Student: How does a binder grip a largely helical surface where small and greasy side chains lie among charged ones? That is the problem posed by this DUF86 domain-containing protein from Promicromonospora, and our binder is a nanobody, numbered sequentially along its chain.

Target: MTGGVAGSTGGDGAADREKVARYLADLARFGEQARRLVSEGHEAYMAQTFDGERSRGFGEHIVLNIATVAERLPEWFKEQHPDIGWPALKGMRNLIAHVYDGVDDELVWRALEKRVPWMVEELLH

Starting nanobody: QVKLEESGGGSVQTGGSLRLTCAASGRSVSDFIIGWFRQAPGKEREFVSGIIFILDFIGYADSVKGRFTISRDNAKNTVDLQMNSLKPEDTAIYYCAAAGEEYLRFKLEYFAYWGQGTQVTVSS

Computed backbone of the complex, before any changes:
């Protein structure tokens, strides 16, 4: 029981738990997408070709989707998983959404290669 | 919240080596992005090297790649910068800095916690 949270959020009902379950399923799917993308290799991802541009675009899409889930997961769920680094997951959007700075492809690659698989394993197993 | 202290600066001849240490207290270095920056006389502070712990990612400025190596010791709560093959243009005050992990970048304006700096002087 978390009696100290009464009145700060709405409910903790079945609908809220169903929403969390759907977001966790989404994270599993994004994790698999990242795994497959990374399996194609760093050189392919960084290539200055149309195929490389598509790979990087997809990688950015994965990162943005993960950041959205991290933003939308309820606080009670995040409090149960304090070691995940939720600020950094939300901050993955910052890797992409800079009006004046562009995208740092190496940082996106590193997130897809290491942090995403780790986060999925911690949350889903 | 985190307090940073640099050590290891000094004077060395061209081609020499120095090892800088950034010691943190109050919080673990692994909770942050840690960067080494430097400021030469009359110039702006510039990025040298850094670690984004949550991504296990290490970055270097082009001017120091292959000569400098950043490393960490979580038990001592330190981040070190090994500087080899030093050149006169490496002469500067070197600063250790920390930023929240949510930034995921080594941009100067994200770094909220700074050490006092340590002087490195490389003579011809």
């Amino acid at each position: 029981m978390t009696g100290g949270v009464a009145g700060s959020t709405g409910g903790d009902g079945a609908a809220d738990r169903e929403k969390v379950a759907r977001y966790l399923a989404d994270l599993a799917r994004f994790g698999e997408q990242a795994r497959r993308l990374v399996s194609e290799g760093h050189e392919a991802y960084m290539a200055q070709t149309f195929d490389g541009e598509r790979s990087r675009g997809f990688g950015e899409h994965i990162v943005l989707n993960i950041a959205t889930v991290a933003e939308r997961l309820p606080e009670w769920f995040k409090e149960q998983h304090p070691d995940i680094g939720w600020p950094a997951l939300k901050g993955m959007r910052n890797l992409i959404a800079h009006v004046y700075d562009g995208v740092d492809d190496e940082l996106v690659w590193r997130a897809l290669e290491k942090r995403v698989p780790w986060m999925v394993e911690e949350l889903l197993h | 919240q985190v307090k940073l202290e640099e050590s290891g600066g000094g004077s060395v001849q061209t081609g020499g080596s120095l090892r800088l240490t950034c010691a943190a207290s109050g919080r673990s270095v692994s909770d942050f992005i840690i960067g080494w920056f430097r400021q030469a006389p009359g110039k702006e502070r510039e990025f040298v090297s850094g670690i984004i712990f949550i991504l296990d990612f290490i970055g270097y400025a082009d001017s120091v790649k292959g000569r400098f190596t950043i490393s960490r010791d979580n038990a001592k709560n330190t981040v070190d910068l090994q500087m080899n093959s030093l050149k006169p243009e490496d002469t500067a005050i070197y600063y250790c800095a920390a930023a929240g992990e949510e930034y995921l970048r080594f941009k100067l304006e994200y770094f909220a916690y700074w050490g006092q700096g340590t002087q490195v002087t490389v003579s011809s």

Tutor: All the structures and binding effects we discuss are computed predictions, not measurements. At the start, the binder's CDR2 loop, through I54, L55, D56 and F57, meets the target around A88, L107, R110 and R115. Its CDR3 loop reaches the target's stretch from P87 to G102.

Student: What does the binder candidate F57L/Y110A do?

Tutor: It is a poorer predicted binder. F57 originally rests against target E106, L107 and R110, while Y110 only grazes target H98. The candidate has no reliable pose. Losing the F57 ring may matter, but neither swap is tested alone.

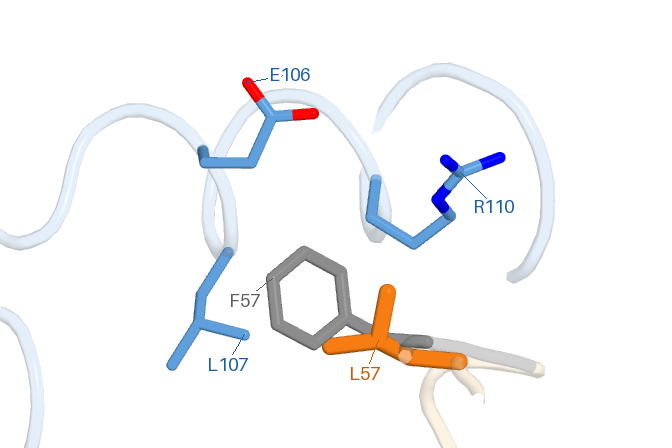
F57L beside target E106, L107 and R110, with the old side chain gray, the new one orange and target residues blue. Only one of the repeated predictions is pictured each time, with dashes for its possible hydrogen bonds; only those that persist from model to model count as bonds in the text.

Student: And L104P/R105K, in CDR3?

Tutor: That pair is expected to reduce affinity. L104 covers target A88, G91, M92 and L95, and R105 hydrogen-bonds to the backbone of target L95 and G102. No trustworthy placement emerges afterwards. Proline constrains the loop and lysine has less reach than arginine, so either could be responsible.

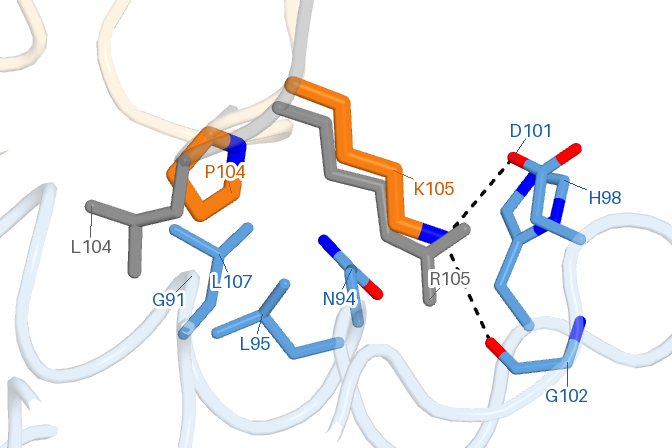
L104P/R105K near target G91, L95 and G102.

Student: How does E101V fare?

Tutor: It is a predicted loss. Binder E101 lies against target A88. Valine might seem a natural partner for alanine, but the candidate's pose is uncertain, and the contacts don't explain the result.

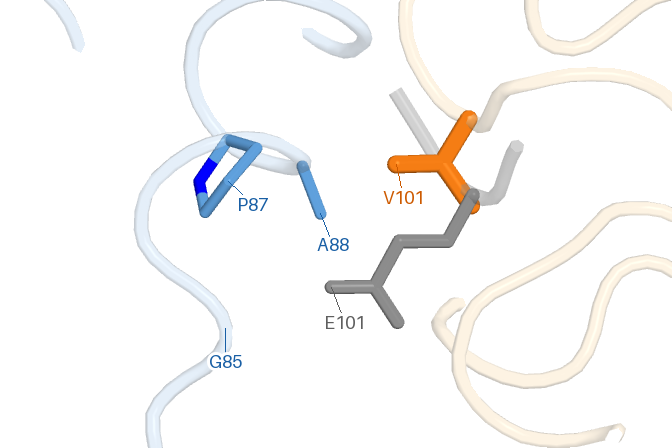
E101V near target G85, P87 and A88.

Student: What about I54L, in CDR2?

Tutor: This swap is predicted to diminish binding. I54 touches target G85, A88 and R115, and its backbone hydrogen-bonds to R115. Leucine yields no dependable pose. Since the two are isomers, shape probably matters here as well as greasiness.

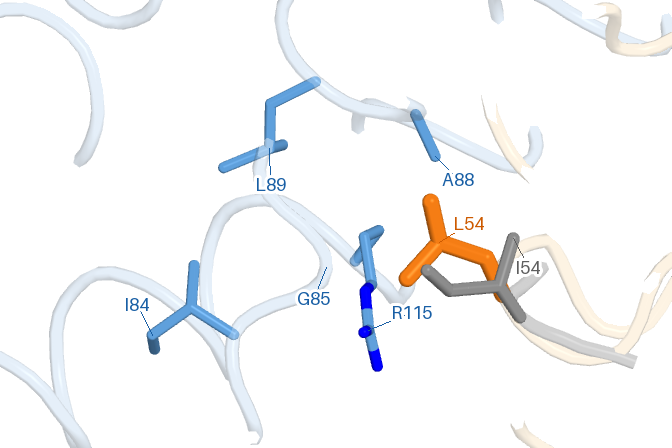
I54L among target G85, A88 and R115.

Student: And I54L/L104R together?

Tutor: Again a poorer predicted binder, with no settled pose. Arginine puts a charge where L104 meets nonpolar target M92 and L95, but I54L already loses ground alone, so we can't assign arginine a share.

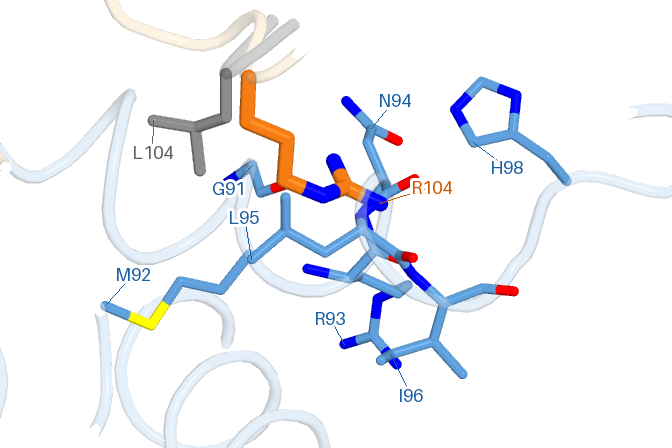
L104R, laid onto the earlier design's pose, near target G91, M92 and L95.

Student: What happens with R105I/L108E?

Tutor: It is expected to enhance affinity, and becomes the running best. Position 105 trades its hydrogen bonds for packing against target N94 and L95. E108 brushes target Y100, whereas L108 has no lasting contact. Binder Y103 and F106 gain backbone hydrogen bonds to target N94 and Y100 respectively, and binder F47 meets Y100, though E101 leaves target A88. The loop seems to resettle, and the swaps can't be credited separately.

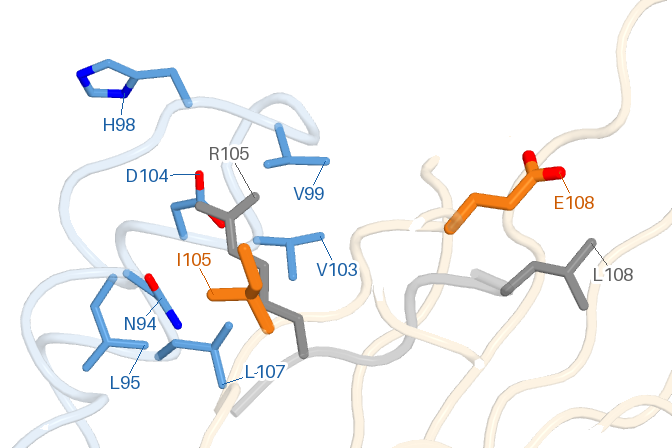
R105I/L108E near target N94, L95 and H98.

Student: What does I54W do on that background?

Tutor: It brings a predicted gain and is carried forward. In the preceding design, I54 packs only against target R115. Tryptophan spreads across target A88, L89, M92 and R115, and hydrogen-bonds to the I84 backbone and, through its own backbone, to R115. A broad ring with an NH donor plausibly suits this greasy patch edged by backbone. Elsewhere, binder E101 regains target A88, while I105 loses its packing.

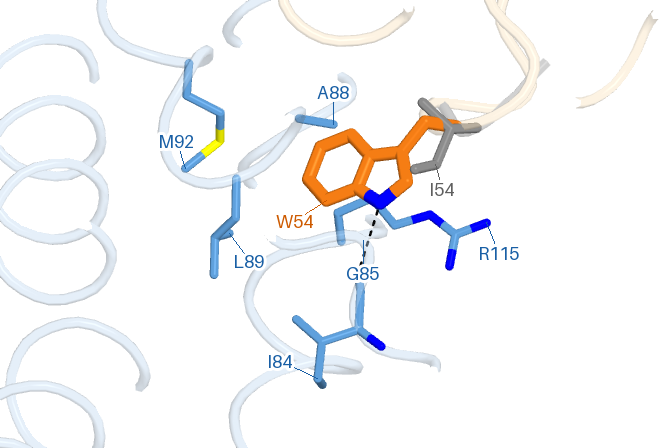
I54W among target I84, A88, L89, M92 and R115.

Student: How about E102L?

Tutor: That is a large predicted loss. Binder E102 leans on target P87 and makes a backbone hydrogen bond to target N94. Leucine could in principle keep both, yet no credible pose is found. The contacts leave the cause unclear.

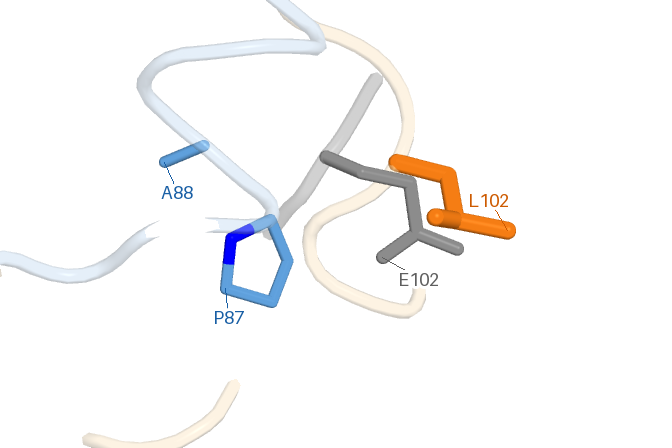
E102L, laid onto the earlier design's pose, beside target P87 and A88.

Student: And I58P/E101V?

Tutor: This candidate is predicted to boost binding greatly, making it the new running best. V101 packs on target P87 as well as A88, the partner of E101. Position 58 has no steady target contact before or after. Binder W54 adds packing and a hydrogen bond at target G85, and L55 reaches target L107, although L104 lets go of target A88 and L95. Proline may stiffen CDR2, but E101V alone is a predicted loss in the starting design, so its value may depend on proline, the earlier swaps or both.

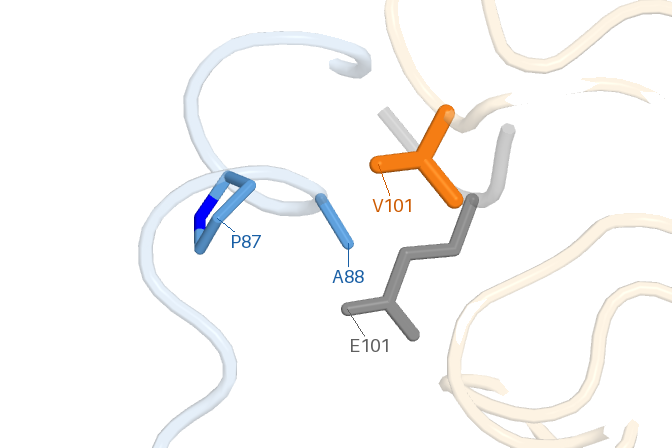
E101V beside target P87 and A88.

Student: What comes of W54Q?

Tutor: It is expected to reduce affinity sharply. W54 hydrogen-bonds to the backbone of target I84 and G85 while covering A88, L89 and R115. With glutamine, the binder has no convincing pose. Glutamine can also donate hydrogen bonds, which suggests that the ring's nonpolar surface is important.

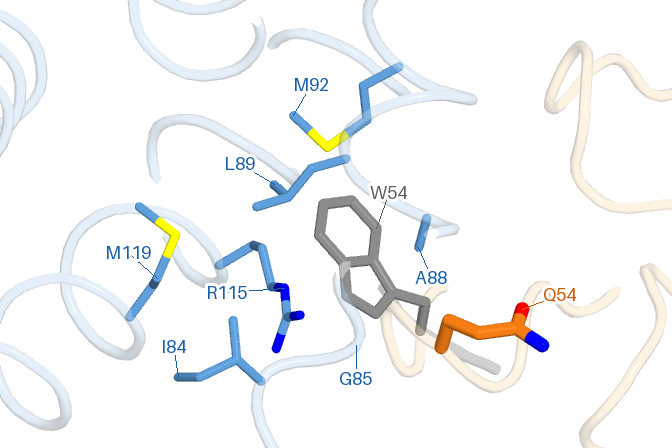
W54Q among target I84, G85, A88, L89 and R115.

Student: Where does L104I land?

Tutor: It is a poorer predicted binder. Isoleucine keeps leucine's contacts with target G91 and M92, and binder K107 gains a salt bridge to target D101. However, W54 loses its hydrogen bond to target G85, V101 leaves target P87, and E102 loses its bond to target N94. Branching nearer the backbone may nudge the binder out of position.

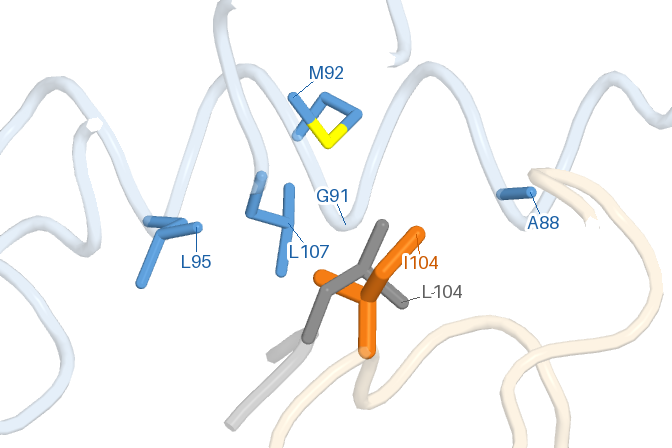
L104I beside target G91 and M92.

Student: What about W54R/I105L?

Tutor: The pair is predicted to diminish binding substantially, and gives no reliable pose. It replaces the W54 ring with a positive charge near target R115, and reshapes I105, which touches target L95 in the running best. Ring loss and repulsion are plausible causes, but I105L may contribute.

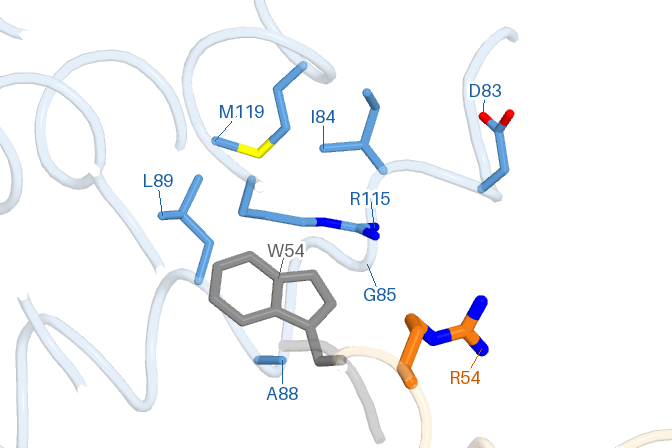
W54R, laid onto the earlier design's pose, near target I84, L89 and R115.

Student: And L55F/F57Q?

Tutor: The predicted loss is large. Binder L55 nestles against target L107, R110, A111 and R115, with F57 alongside on E106, L107 and R110. The candidate's placement is uncertain. Phenylalanine could crowd one spot, or glutamine could leave the other poorly covered.

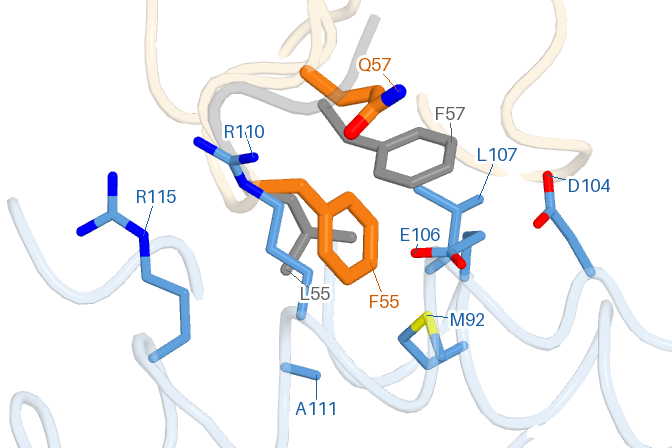
L55F/F57Q near target E106, L107, R110 and A111.

Student: How does L104V compare?

Tutor: It is expected to reduce affinity. The pose shifts, with valine touching target G91, L95 and Y100 instead of G91 and M92. Binder W54 moves onto target G91 and L95, giving up its hydrogen bonds to I84 and G85. As with isoleucine, a side chain branched near the backbone seems to disturb the tryptophan's seating.

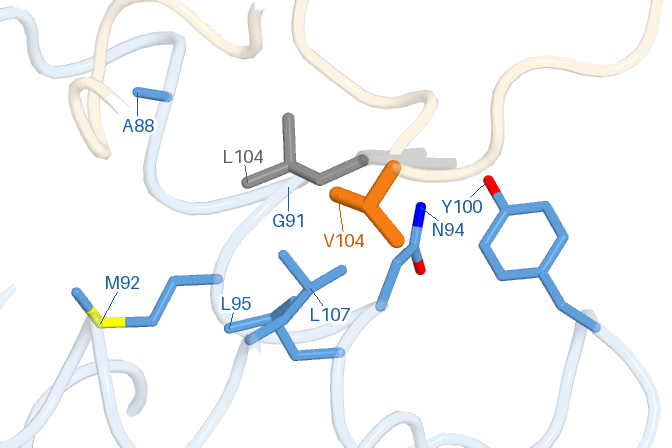
L104V near target G91, M92, L95 and Y100.

Student: What does W54I do?

Tutor: Restoring isoleucine is a predicted loss. It keeps contact with target G85 and R115, including the backbone bond to R115, but lacks tryptophan's packing on A88 and L89 and its hydrogen bonds to I84 and G85. That supports a role for both ring and donor.

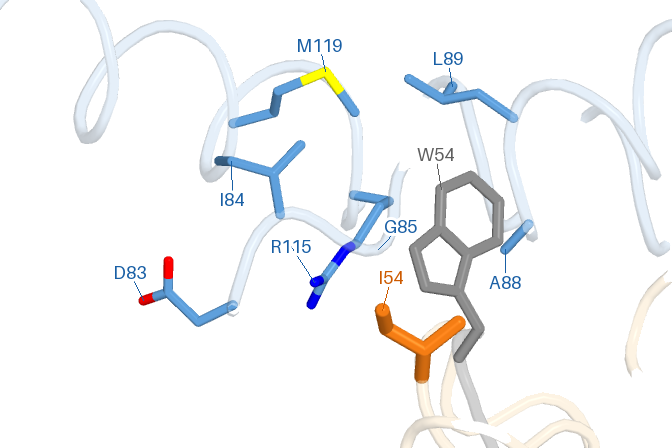
W54I among target I84, G85, A88, L89 and R115.

Student: So which design is best overall?

Tutor: The one carrying I54W/I58P/E101V/R105I/L108E. It is a far better predicted binder than the start, though its modelled interface is only moderately confident.

Its sequence: QVKLEESGGGSVQTGGSLRLTCAASGRSVSDFIIGWFRQAPGKEREFVSGIIFWLDFPGYADSVKGRFTISRDNAKNTVDLQMNSLKPEDTAIYYCAAAGVEYLIFKEEYFAYWGQGTQVTVSS

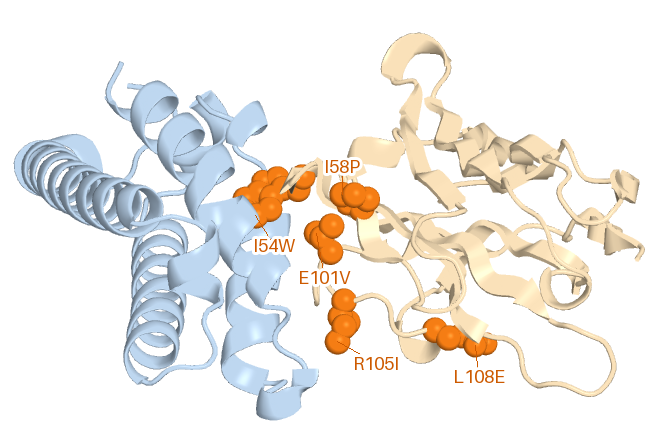
The whole final complex, with the target pale blue, the binder pale orange and side chains that differ from the start as orange spheres.

Student: What does this target want from a binder?

Tutor: In CDR2, the predictions favor tryptophan at 54, covering target A88 and L89 and hydrogen-bonding to the backbone of I84 and G85. They favor keeping nonpolar L55 and F57 against target L107 and R110, though those positions are only tested in paired swaps. The backbones of binder 54 to 56 add hydrogen bonds to target R115 and R110.

In CDR3, they favor glutamate at 102 and leucine at 104, the latter on target G91 and M92, with Y103 lying against target N94 and H98. Compact, nonpolar V101 meets target P87 and A88, and I105 meets target L95, but their support comes only in company with P58 and E108 respectively.

The predictions argue against smaller or polar replacements for W54, isoleucine or valine at 104, and leucine at 102. They favor nonpolar side chains of the particular shape each spot accepts, rather than greasiness in general.